# Designing a minibinder for a conserved Sulfolobus protein

The target is a conserved protein from the archaeon Sulfolobus acidocaldarius, or possibly one domain of it. The site is a helical surface where aromatic and aliphatic side chains lie among polar and charged ones.

Target sequence: MSIDKDFLLIQDMILAKTSIEKALLHVNSRNEKTVYSWVQRELSGFFRKYSKNKDLANDIIKIQECISKEDYICLKQQLLSTKKKIEDQIDLLYKSMYRRAS

Starting binder, 84 residues: QSAGEAARNRRFIKAIIEMAIEKAPKDDPNIPELRRIVREIDREPDRPITKAEAREWIRALQPFADQGNWDAFVAIMYLKKVLE

This is the structural model for those sequences.
């Protein structure tokens, strides 16, 4: 059962990472007037799902602040930071799964 | 949670394979086979993984896992559940 839960957690983290990557595509392709609404729309599901997650809630608040301020540099840097955190969480889960399987 | 979500989820395994490719040396001669698998999944992304596919894909992933690729290792763990 714990290995099946691990796979579900990995699936969730991959979906979260994908949402951030799609938001980064908007950052890199949209003009400054429309980019913030595109990112808000792209991340609305991610915000709802993870706003109370201990590991991501603070990152979400920071992303939302960058959007509200229409601060492009803030938004891009925070999205990259959040992506890195998610990648690190996936790596930790991989190592935990390996230890339990060994 | 139900064990009913299949250990046969092609979209999940595709995502892990793509992460494995991303971390592999760019000129690794085993990458083309993984890219072929990704293309096959894209043709039928919602069809469950068959046991024959699981065996084939484990073989394709093994060289990466042998070199310490964690994504490949986890993909193999997942595919082994298809074979149970």
């Amino acid at each position: 059962m714990s290995i099946d839960k691990d796979f579900l957690l990995i699936q969730d983290m991959i979906l979260a990472k994908t949402s951030i990557e799609k938001a980064l595509l908007h950052v890199n392709s949209r003009n400054e007037k429309t980019v913030y609404s595109w990112v808000q729309r792209e991340l609305s599901g991610f915000f709802r799902k993870y706003s109370k997650n201990k590991d991501l809630a603070n990152d979400i608040i920071k992303i939302q602040e960058c959007i509200s301020k229409e601060d492009y540099i803030c938004l891009k840097q925070q999205l990259l930071s959040t992506k890195k955190k998610i990648e690190d969480q996936i790596d930790l889960l991989y190592k935990s799964m390996y230890r339990r399987a060994s | 949670q139900s064990a009913g979500e299949a250990a046969r989820n092609r979209r999940f395994i595709k995502a892990i394979i793509e992460m494995a490719i991303e971390k592999a040396p760019k000129d690794d001669p085993n990458i083309p086979e993984l890219r072929r698998i990704v293309r096959e999944i894209d043709r039928e992304p919602d069809r469950p993984i068959t046991k024959a596919e699981a065996r084939e894909w484990i073989r394709a992933l093994q060289p990466f896992a042998d070199q310490g690729n964690w994504d490949a290792f986890v993909a193999i763990m997942y595919l082994k559940k298809v074979l149970e």

Every structure and binding outcome here comes from computation, not from experiment.

The starting binder meets the site with helices 1 and 4. From helix 1, F12, A15 and M19 gather around target I14, and K23 pairs with target D91. From helix 4, W70, D71, F73 and V74 cover target Y94 and Y98, while M77, Y78 and K81 reach target I3, F7 and D4, respectively. All mutations are in the binder, and each mutant is built from and compared with the best design so far.

## The binder's N-terminus

What does Q1V/E5Y do at the start of the chain?

Predicted binding stays about the same, and neither mutation is kept. Neither original residue holds a steady contact with the target. V1 now rests against target L8, while Y5 still finds no partner. A nonpolar contact on a terminal loop may be too mobile to add much.

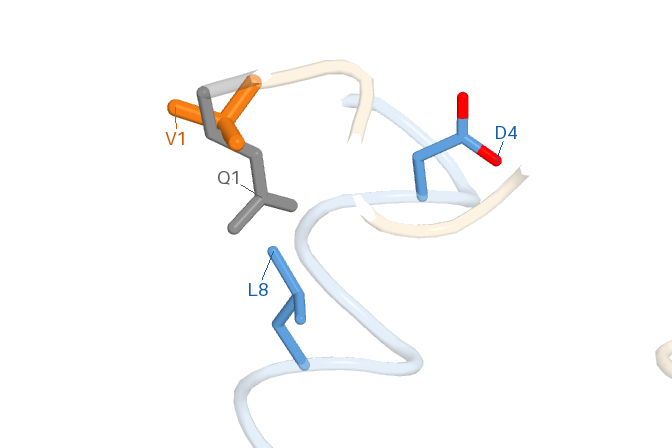
Q1V near target D4 and L8, with the old side chain in gray, the new one in orange and target residues in blue. Only one of the repeated predictions is pictured each time, with dashes for its possible hydrogen bonds; the description keeps to bonds found in a majority of the models.

## The two contacting helices

How does W70V/Y78L, in helix 4, fare?

It is a far poorer predicted binder. W70 lay against target Y94 and Y98, and Y78 against target F7, but the mutant cannot be placed reliably on the target. Trading both aromatics for smaller aliphatic groups probably removes too much contact surface, though their separate effects are unknown.

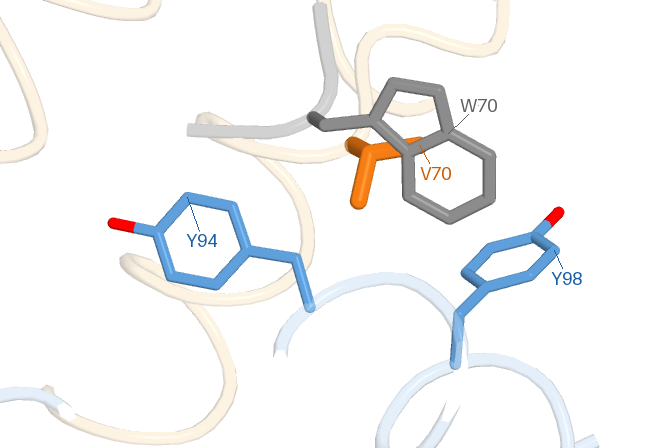
W70V beside target Y94 and Y98.

What happens with E22L/M77E, one mutation in each helix?

The modelled interaction gets much weaker, and no dependable binding arrangement emerges. E22 only grazed target K17, whereas M77 sat against target I3. Putting a carboxylate on that nonpolar patch is a plausible cause, but the loss of the acid near target K17 could also contribute.

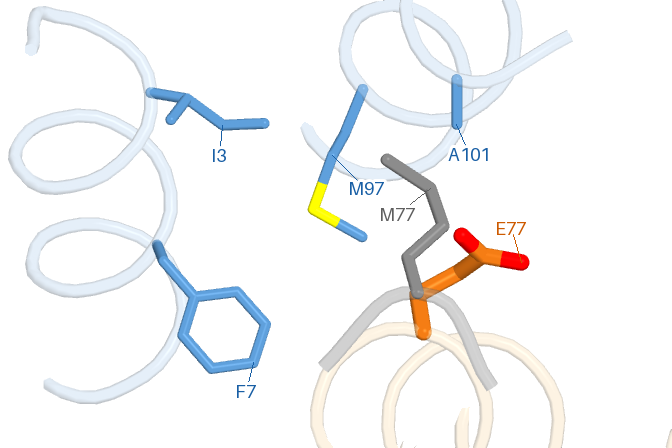
M77E among target I3, F7, M97 and A101.

What is the effect of I16M in helix 1?

It is expected to hurt a great deal, leaving the binder's position uncertain. I16 only brushed target I14, so its contacts do not explain the size of the loss. Perhaps the branched isoleucine supports the binder's own packing in a way methionine cannot.

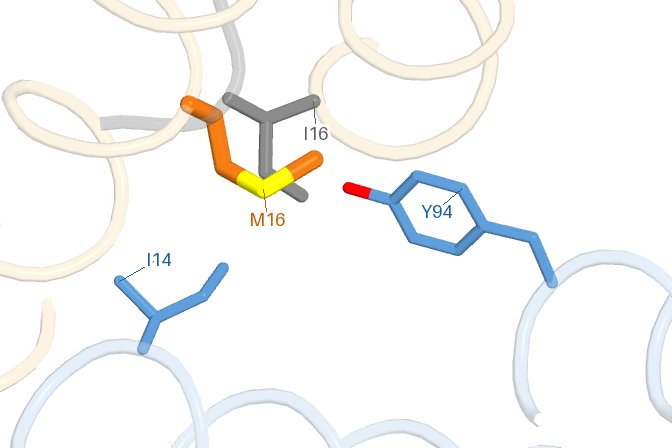
I16M near target I14 and Y94.

And Y78Q, in helix 4?

This mutant is a much poorer predicted binder, with no trustworthy model of the complex. Tyrosine offered target F7 a broad aromatic face. Glutamine offers a smaller, polar amide, which is probably a poor cover for a phenyl ring.

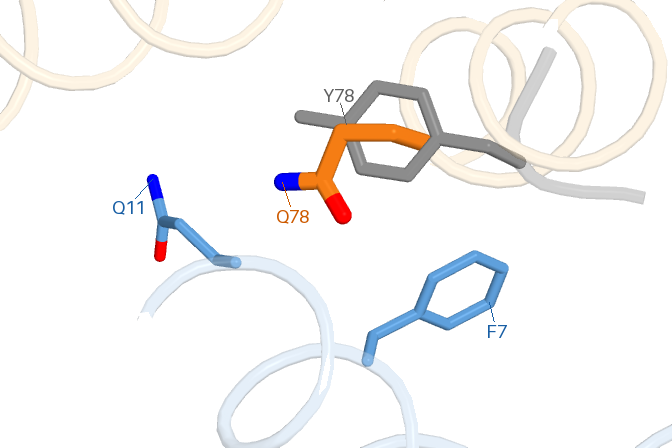
Y78Q beside target F7 and Q11.

## Helix 4 and the target's aromatic residues

Where does D71Y/V74I leave the design?

The modelled interaction is essentially unchanged, so the starting design remains the best so far. D71 hydrogen-bonded to target Y94; Y71 still leans on that ring but bonds to target D91 instead. I74 keeps valine's contact with target Y94 and extends to target F7 and M97. Elsewhere, binder A3, I16 and F73 pick up target D4, Y94 and A101, respectively. More contacts do not necessarily make a better predicted binder.

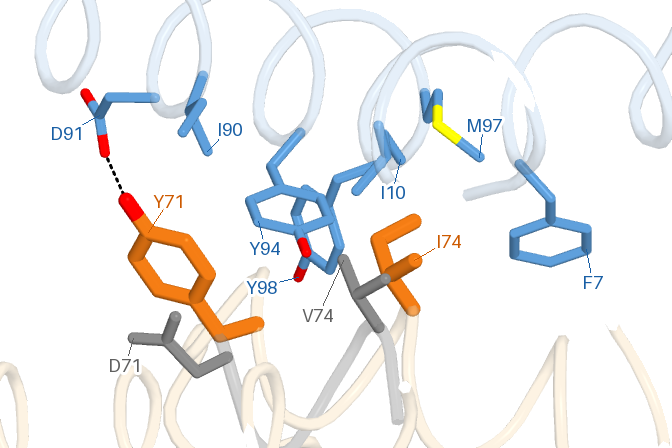
D71Y/V74I with target F7, D91, Y94, M97 and Y98 among the surrounding residues.

What comes of W70M?

The modelled interaction gets stronger, and this mutant becomes the best design so far. Methionine touches the same target residues as tryptophan did, Y94 and Y98, and binder V74 gains a contact with target M97. A flexible, sulfur-containing chain suits aromatic neighbors and may let helix 4 settle more comfortably than the rigid indole allows.

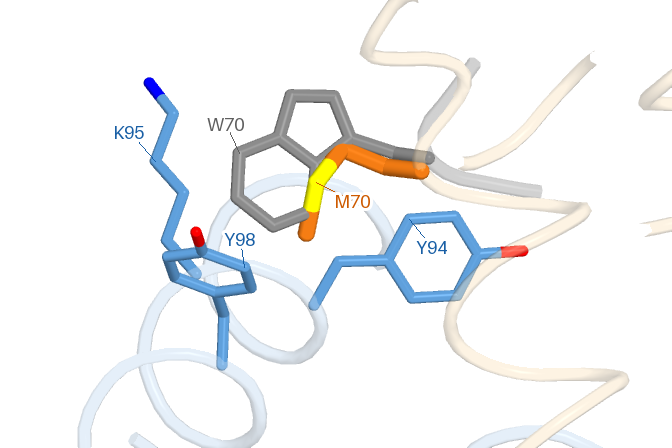
W70M next to target Y94, K95 and Y98.

With M70 in place, how does Y78M compare?

It is expected to hurt, and Y78 stays. Methionine still reaches target F7, and binder A3, I16 and K81 add contacts with target D4, I14 and F7, respectively. Even so, a narrow chain probably covers the target's ring less well than tyrosine does.

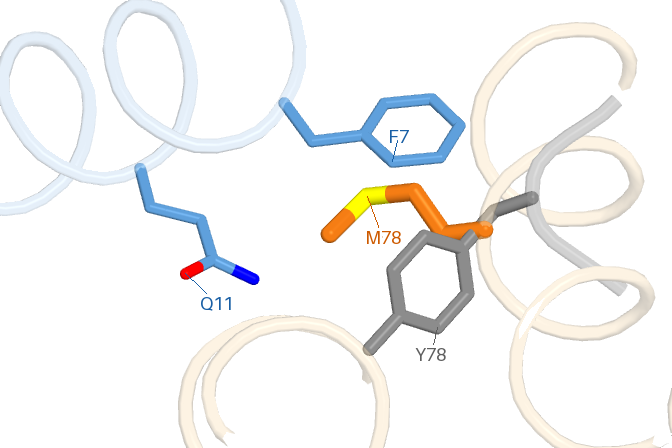
Y78M beside target F7 and Q11.

What about M70F?

Predicted binding weakens sharply. Methionine's contacts with target Y94 and Y98 give way to a complex that cannot be modelled with confidence. Neither bulk nor aromaticity alone explains this, since the larger tryptophan was accommodated. The particular shape of the phenyl ring may fit this spot badly.

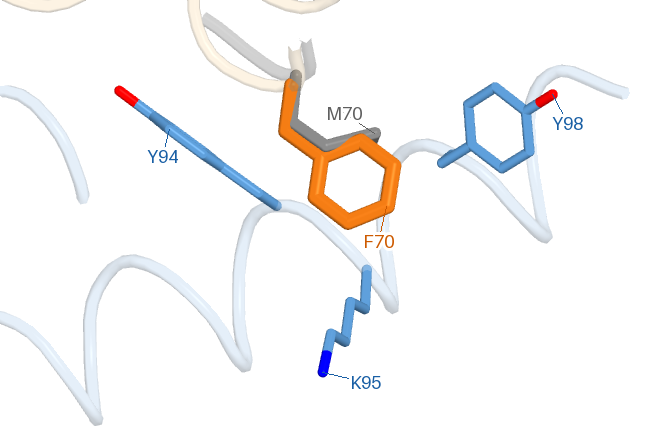
M70F next to target Y94, K95 and Y98.

## The central interface and the surrounding scaffold

What follows when F12Y/F73Y adds a hydroxyl to a ring in each helix?

The result is a far poorer predicted binder with no reliable placement. Binder F12 nestled against target I10, Q11 and I14, and F73 against target Y98 and A101. A hydroxyl needs both room and a hydrogen-bond partner, which either spot might lack; the pair does not show which.

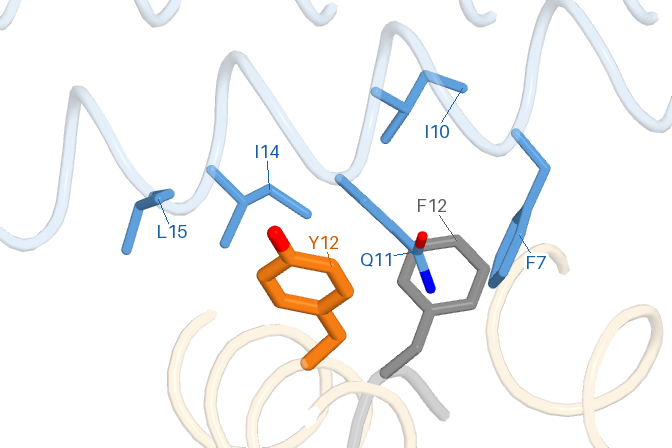
F12Y surrounded by target F7, I10, Q11, I14 and L15.

How does the design respond to Y78V?

The modelled interaction gets weaker. Valine still touches target F7, while binder K81 also moves onto that ring and binder A3 meets target D4. The short side chain probably cannot replace tyrosine's broad face, and its branching near the backbone is less favorable in a helix.

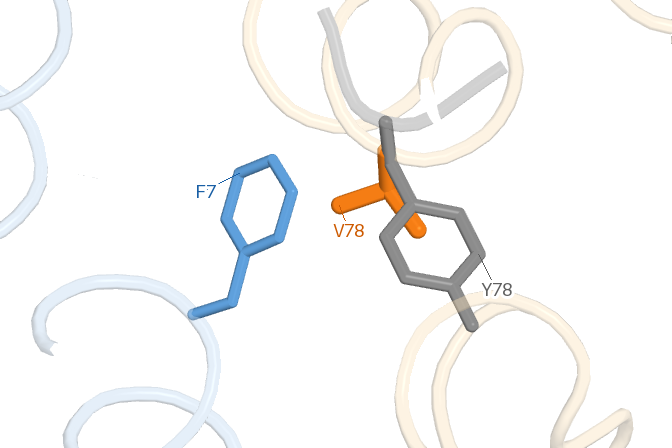
Y78V beside target F7.

What does G4A/A52D, in helices 1 and 3, bring?

It is a better predicted binder, and both mutations join W70M in the best design so far. Neither position steadily touches the target, before or after. Yet binder R8 and N9 now hydrogen-bond to target Q11 and I16 settles against target I14, although M77 loses touch with target M97. Alanine favors a helix more than glycine does, so it may steady helix 1, but neither mutation can be credited alone.

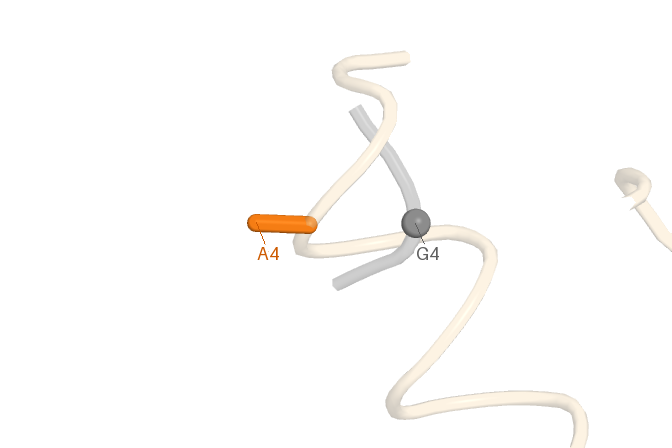
G4A with the old binder laid onto the new pose and no target residue close enough to draw.

How does I16L/Y78G turn out?

It is expected to hurt badly. L16 keeps the contact with target I14, but G78 scarcely reaches target F7. Binder F12 and V74 move onto that ring, while M77 leaves target F7 and A101 for M97, and R8 loses its bond to target Q11. Removing the side chain at 78 likely opens a gap and loosens the helix, though I16L may share the blame.

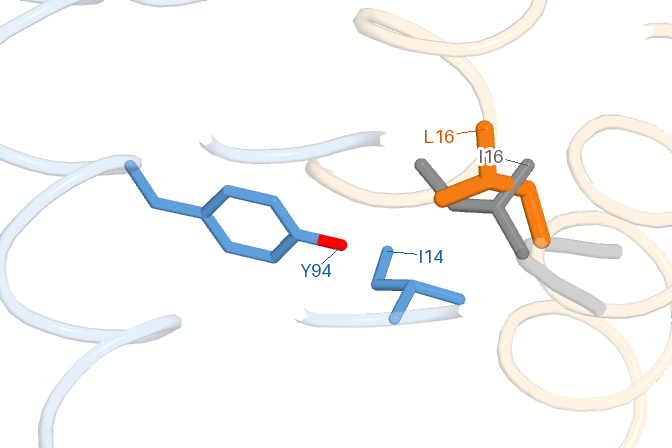
I16L near target I14 and Y94.

## The polar rim and the patch around target I14

What happens near the end of helix 4 with K81G?

The mutant is a poorer predicted binder. Lysine formed a salt bridge with target D4, and glycine makes no lasting contact. The lost charge pair is the likely cause, perhaps along with fraying of the helix end.

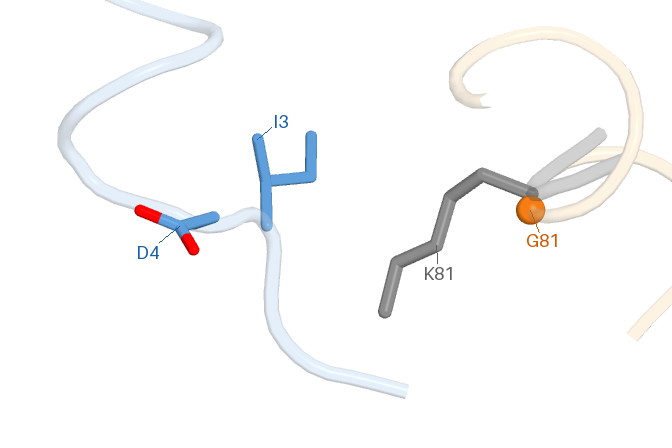
K81G near target I3 and D4.

How does R8K, in helix 1, compare?

The modelled interaction weakens. Binder R8 hydrogen-bonded to target Q11 and lay along target L15, whereas lysine holds neither. Binder N9 also loses target Q11 and I16 loses target I14, though F12 gains target F7. Positive charge alone seems insufficient: arginine's reach and flat, hydrogen-bonding guanidinium group may help position this part of the helix.

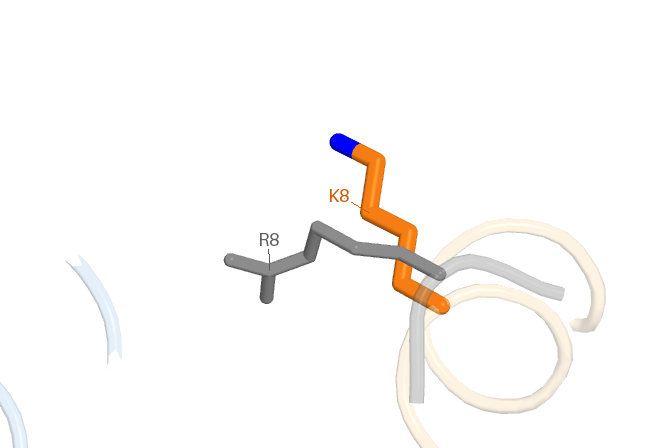
R8K with the old binder laid onto the new pose and no target residue close enough to draw.

What does A15E do further along helix 1?

It is expected to hurt considerably. Alanine lightly touched target I14 and T18, while glutamate presses against target I14. Binder K23 forms a salt bridge with target D91 and F12 reaches target F7, but N9 loses target Q11 and M77 loses target A101. A larger, charged group beside a nonpolar residue probably pushes the binder out of its preferred position.

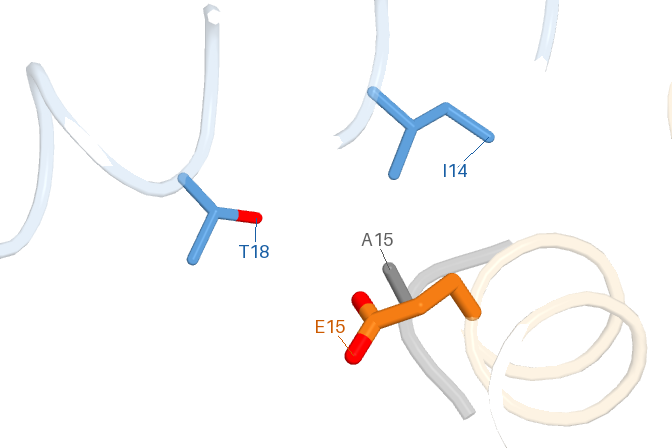
A15E beside target I14 and T18.

What does F12Y do on its own?

It gives a much poorer predicted binder. Tyrosine keeps phenylalanine's contacts with target Q11 and I14 but loses target I10, suggesting that the hydroxyl keeps the ring from seating fully. This mutation could therefore account for the F12Y/F73Y result, leaving the effect of F73Y unknown.

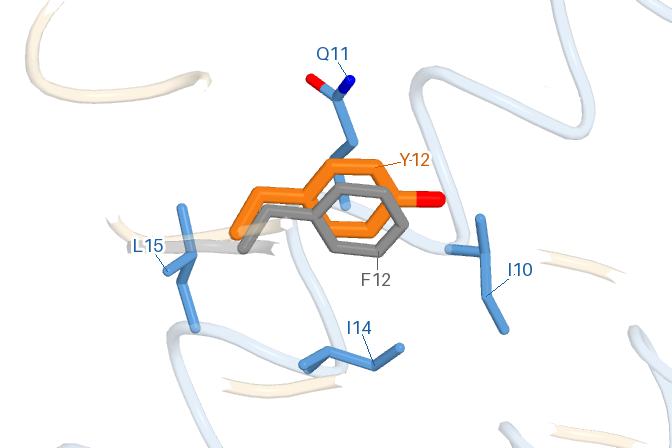
F12Y among target I10, Q11, I14 and L15.

And E22D, which shortens an acidic side chain?

Predicted binding hardly moves, and E22 is retained. Glutamate only skimmed target K17, and aspartate has no steady contact at all. That glancing interaction apparently contributes little.

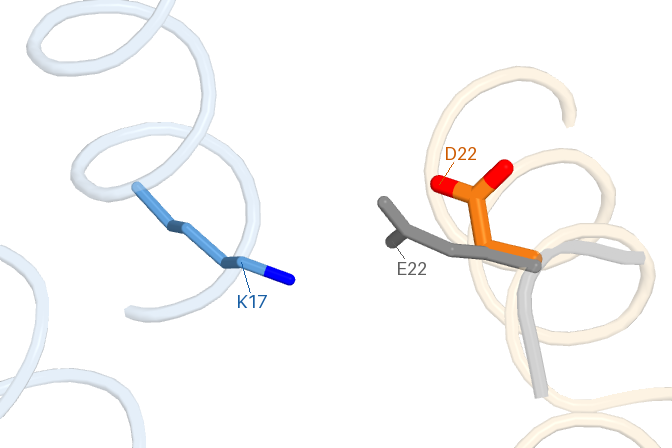
E22D near target K17.

## The patch around target F7

What is the outcome of Y78W?

It is expected to help, and the mutation is kept. Tryptophan rests on target F7 as tyrosine did, with no new partner. Its wider aromatic face probably covers that ring more fully, which fits the losses seen with glutamine, methionine and valine here.

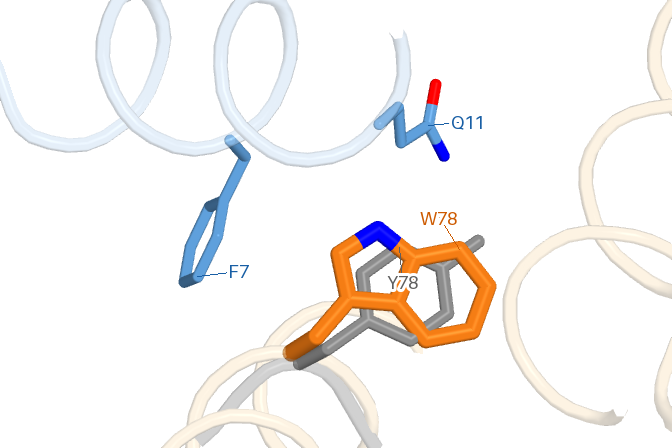
Y78W beside target F7 and Q11.

## What this target wants

The best design overall carries G4A/A52D/W70M/Y78W. It is a far better predicted binder than the starting design, and its interface is modelled with confidence.

Final sequence: QSAAEAARNRRFIKAIIEMAIEKAPKDDPNIPELRRIVREIDREPDRPITKDEAREWIRALQPFADQGNMDAFVAIMWLKKVLE

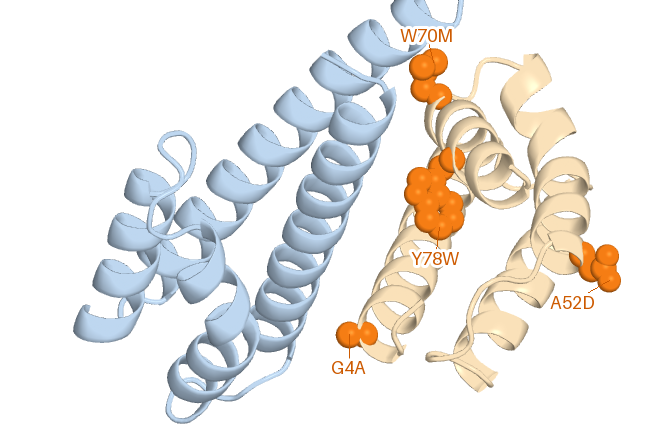
The whole final complex, with the target in pale blue, the binder in pale orange and side chains that differ from the start as orange spheres.

On binder helix 4, the predictions favor a large aromatic at 78, with tryptophan the best tried against target F7, and flexible methionine at 70 against target Y94 and Y98. Binder F73, V74 and M77 fill out this nonpolar surface, reaching target Y98, A101, Y94, M97, I3 and F7 between them. Binder D71 hydrogen-bonds to target Y94, although D71Y/V74I is tolerated.

On helix 1, they favor phenylalanine at 12 against target I10, Q11 and I14, a small alanine at 15, and isoleucine at 16, which joins M19 on target I14. At the rim, they favor lysine at 81 for target D4 and arginine at 8. In the final model, that arginine shares target Q11 with binder N9, lies on target L15 and forms a salt bridge with target D12, despite the like charge of target K49 nearby. Binder A4 and D52 are favored as a pair, apparently through an indirect effect.

The predictions argue against smaller or polar side chains at binder position 78, phenylalanine at 70, tyrosine at 12, glutamate at 15, methionine at 16, lysine at 8 and glycine at 81. An acid at 77 is also suspect, though it appears only in a double mutant.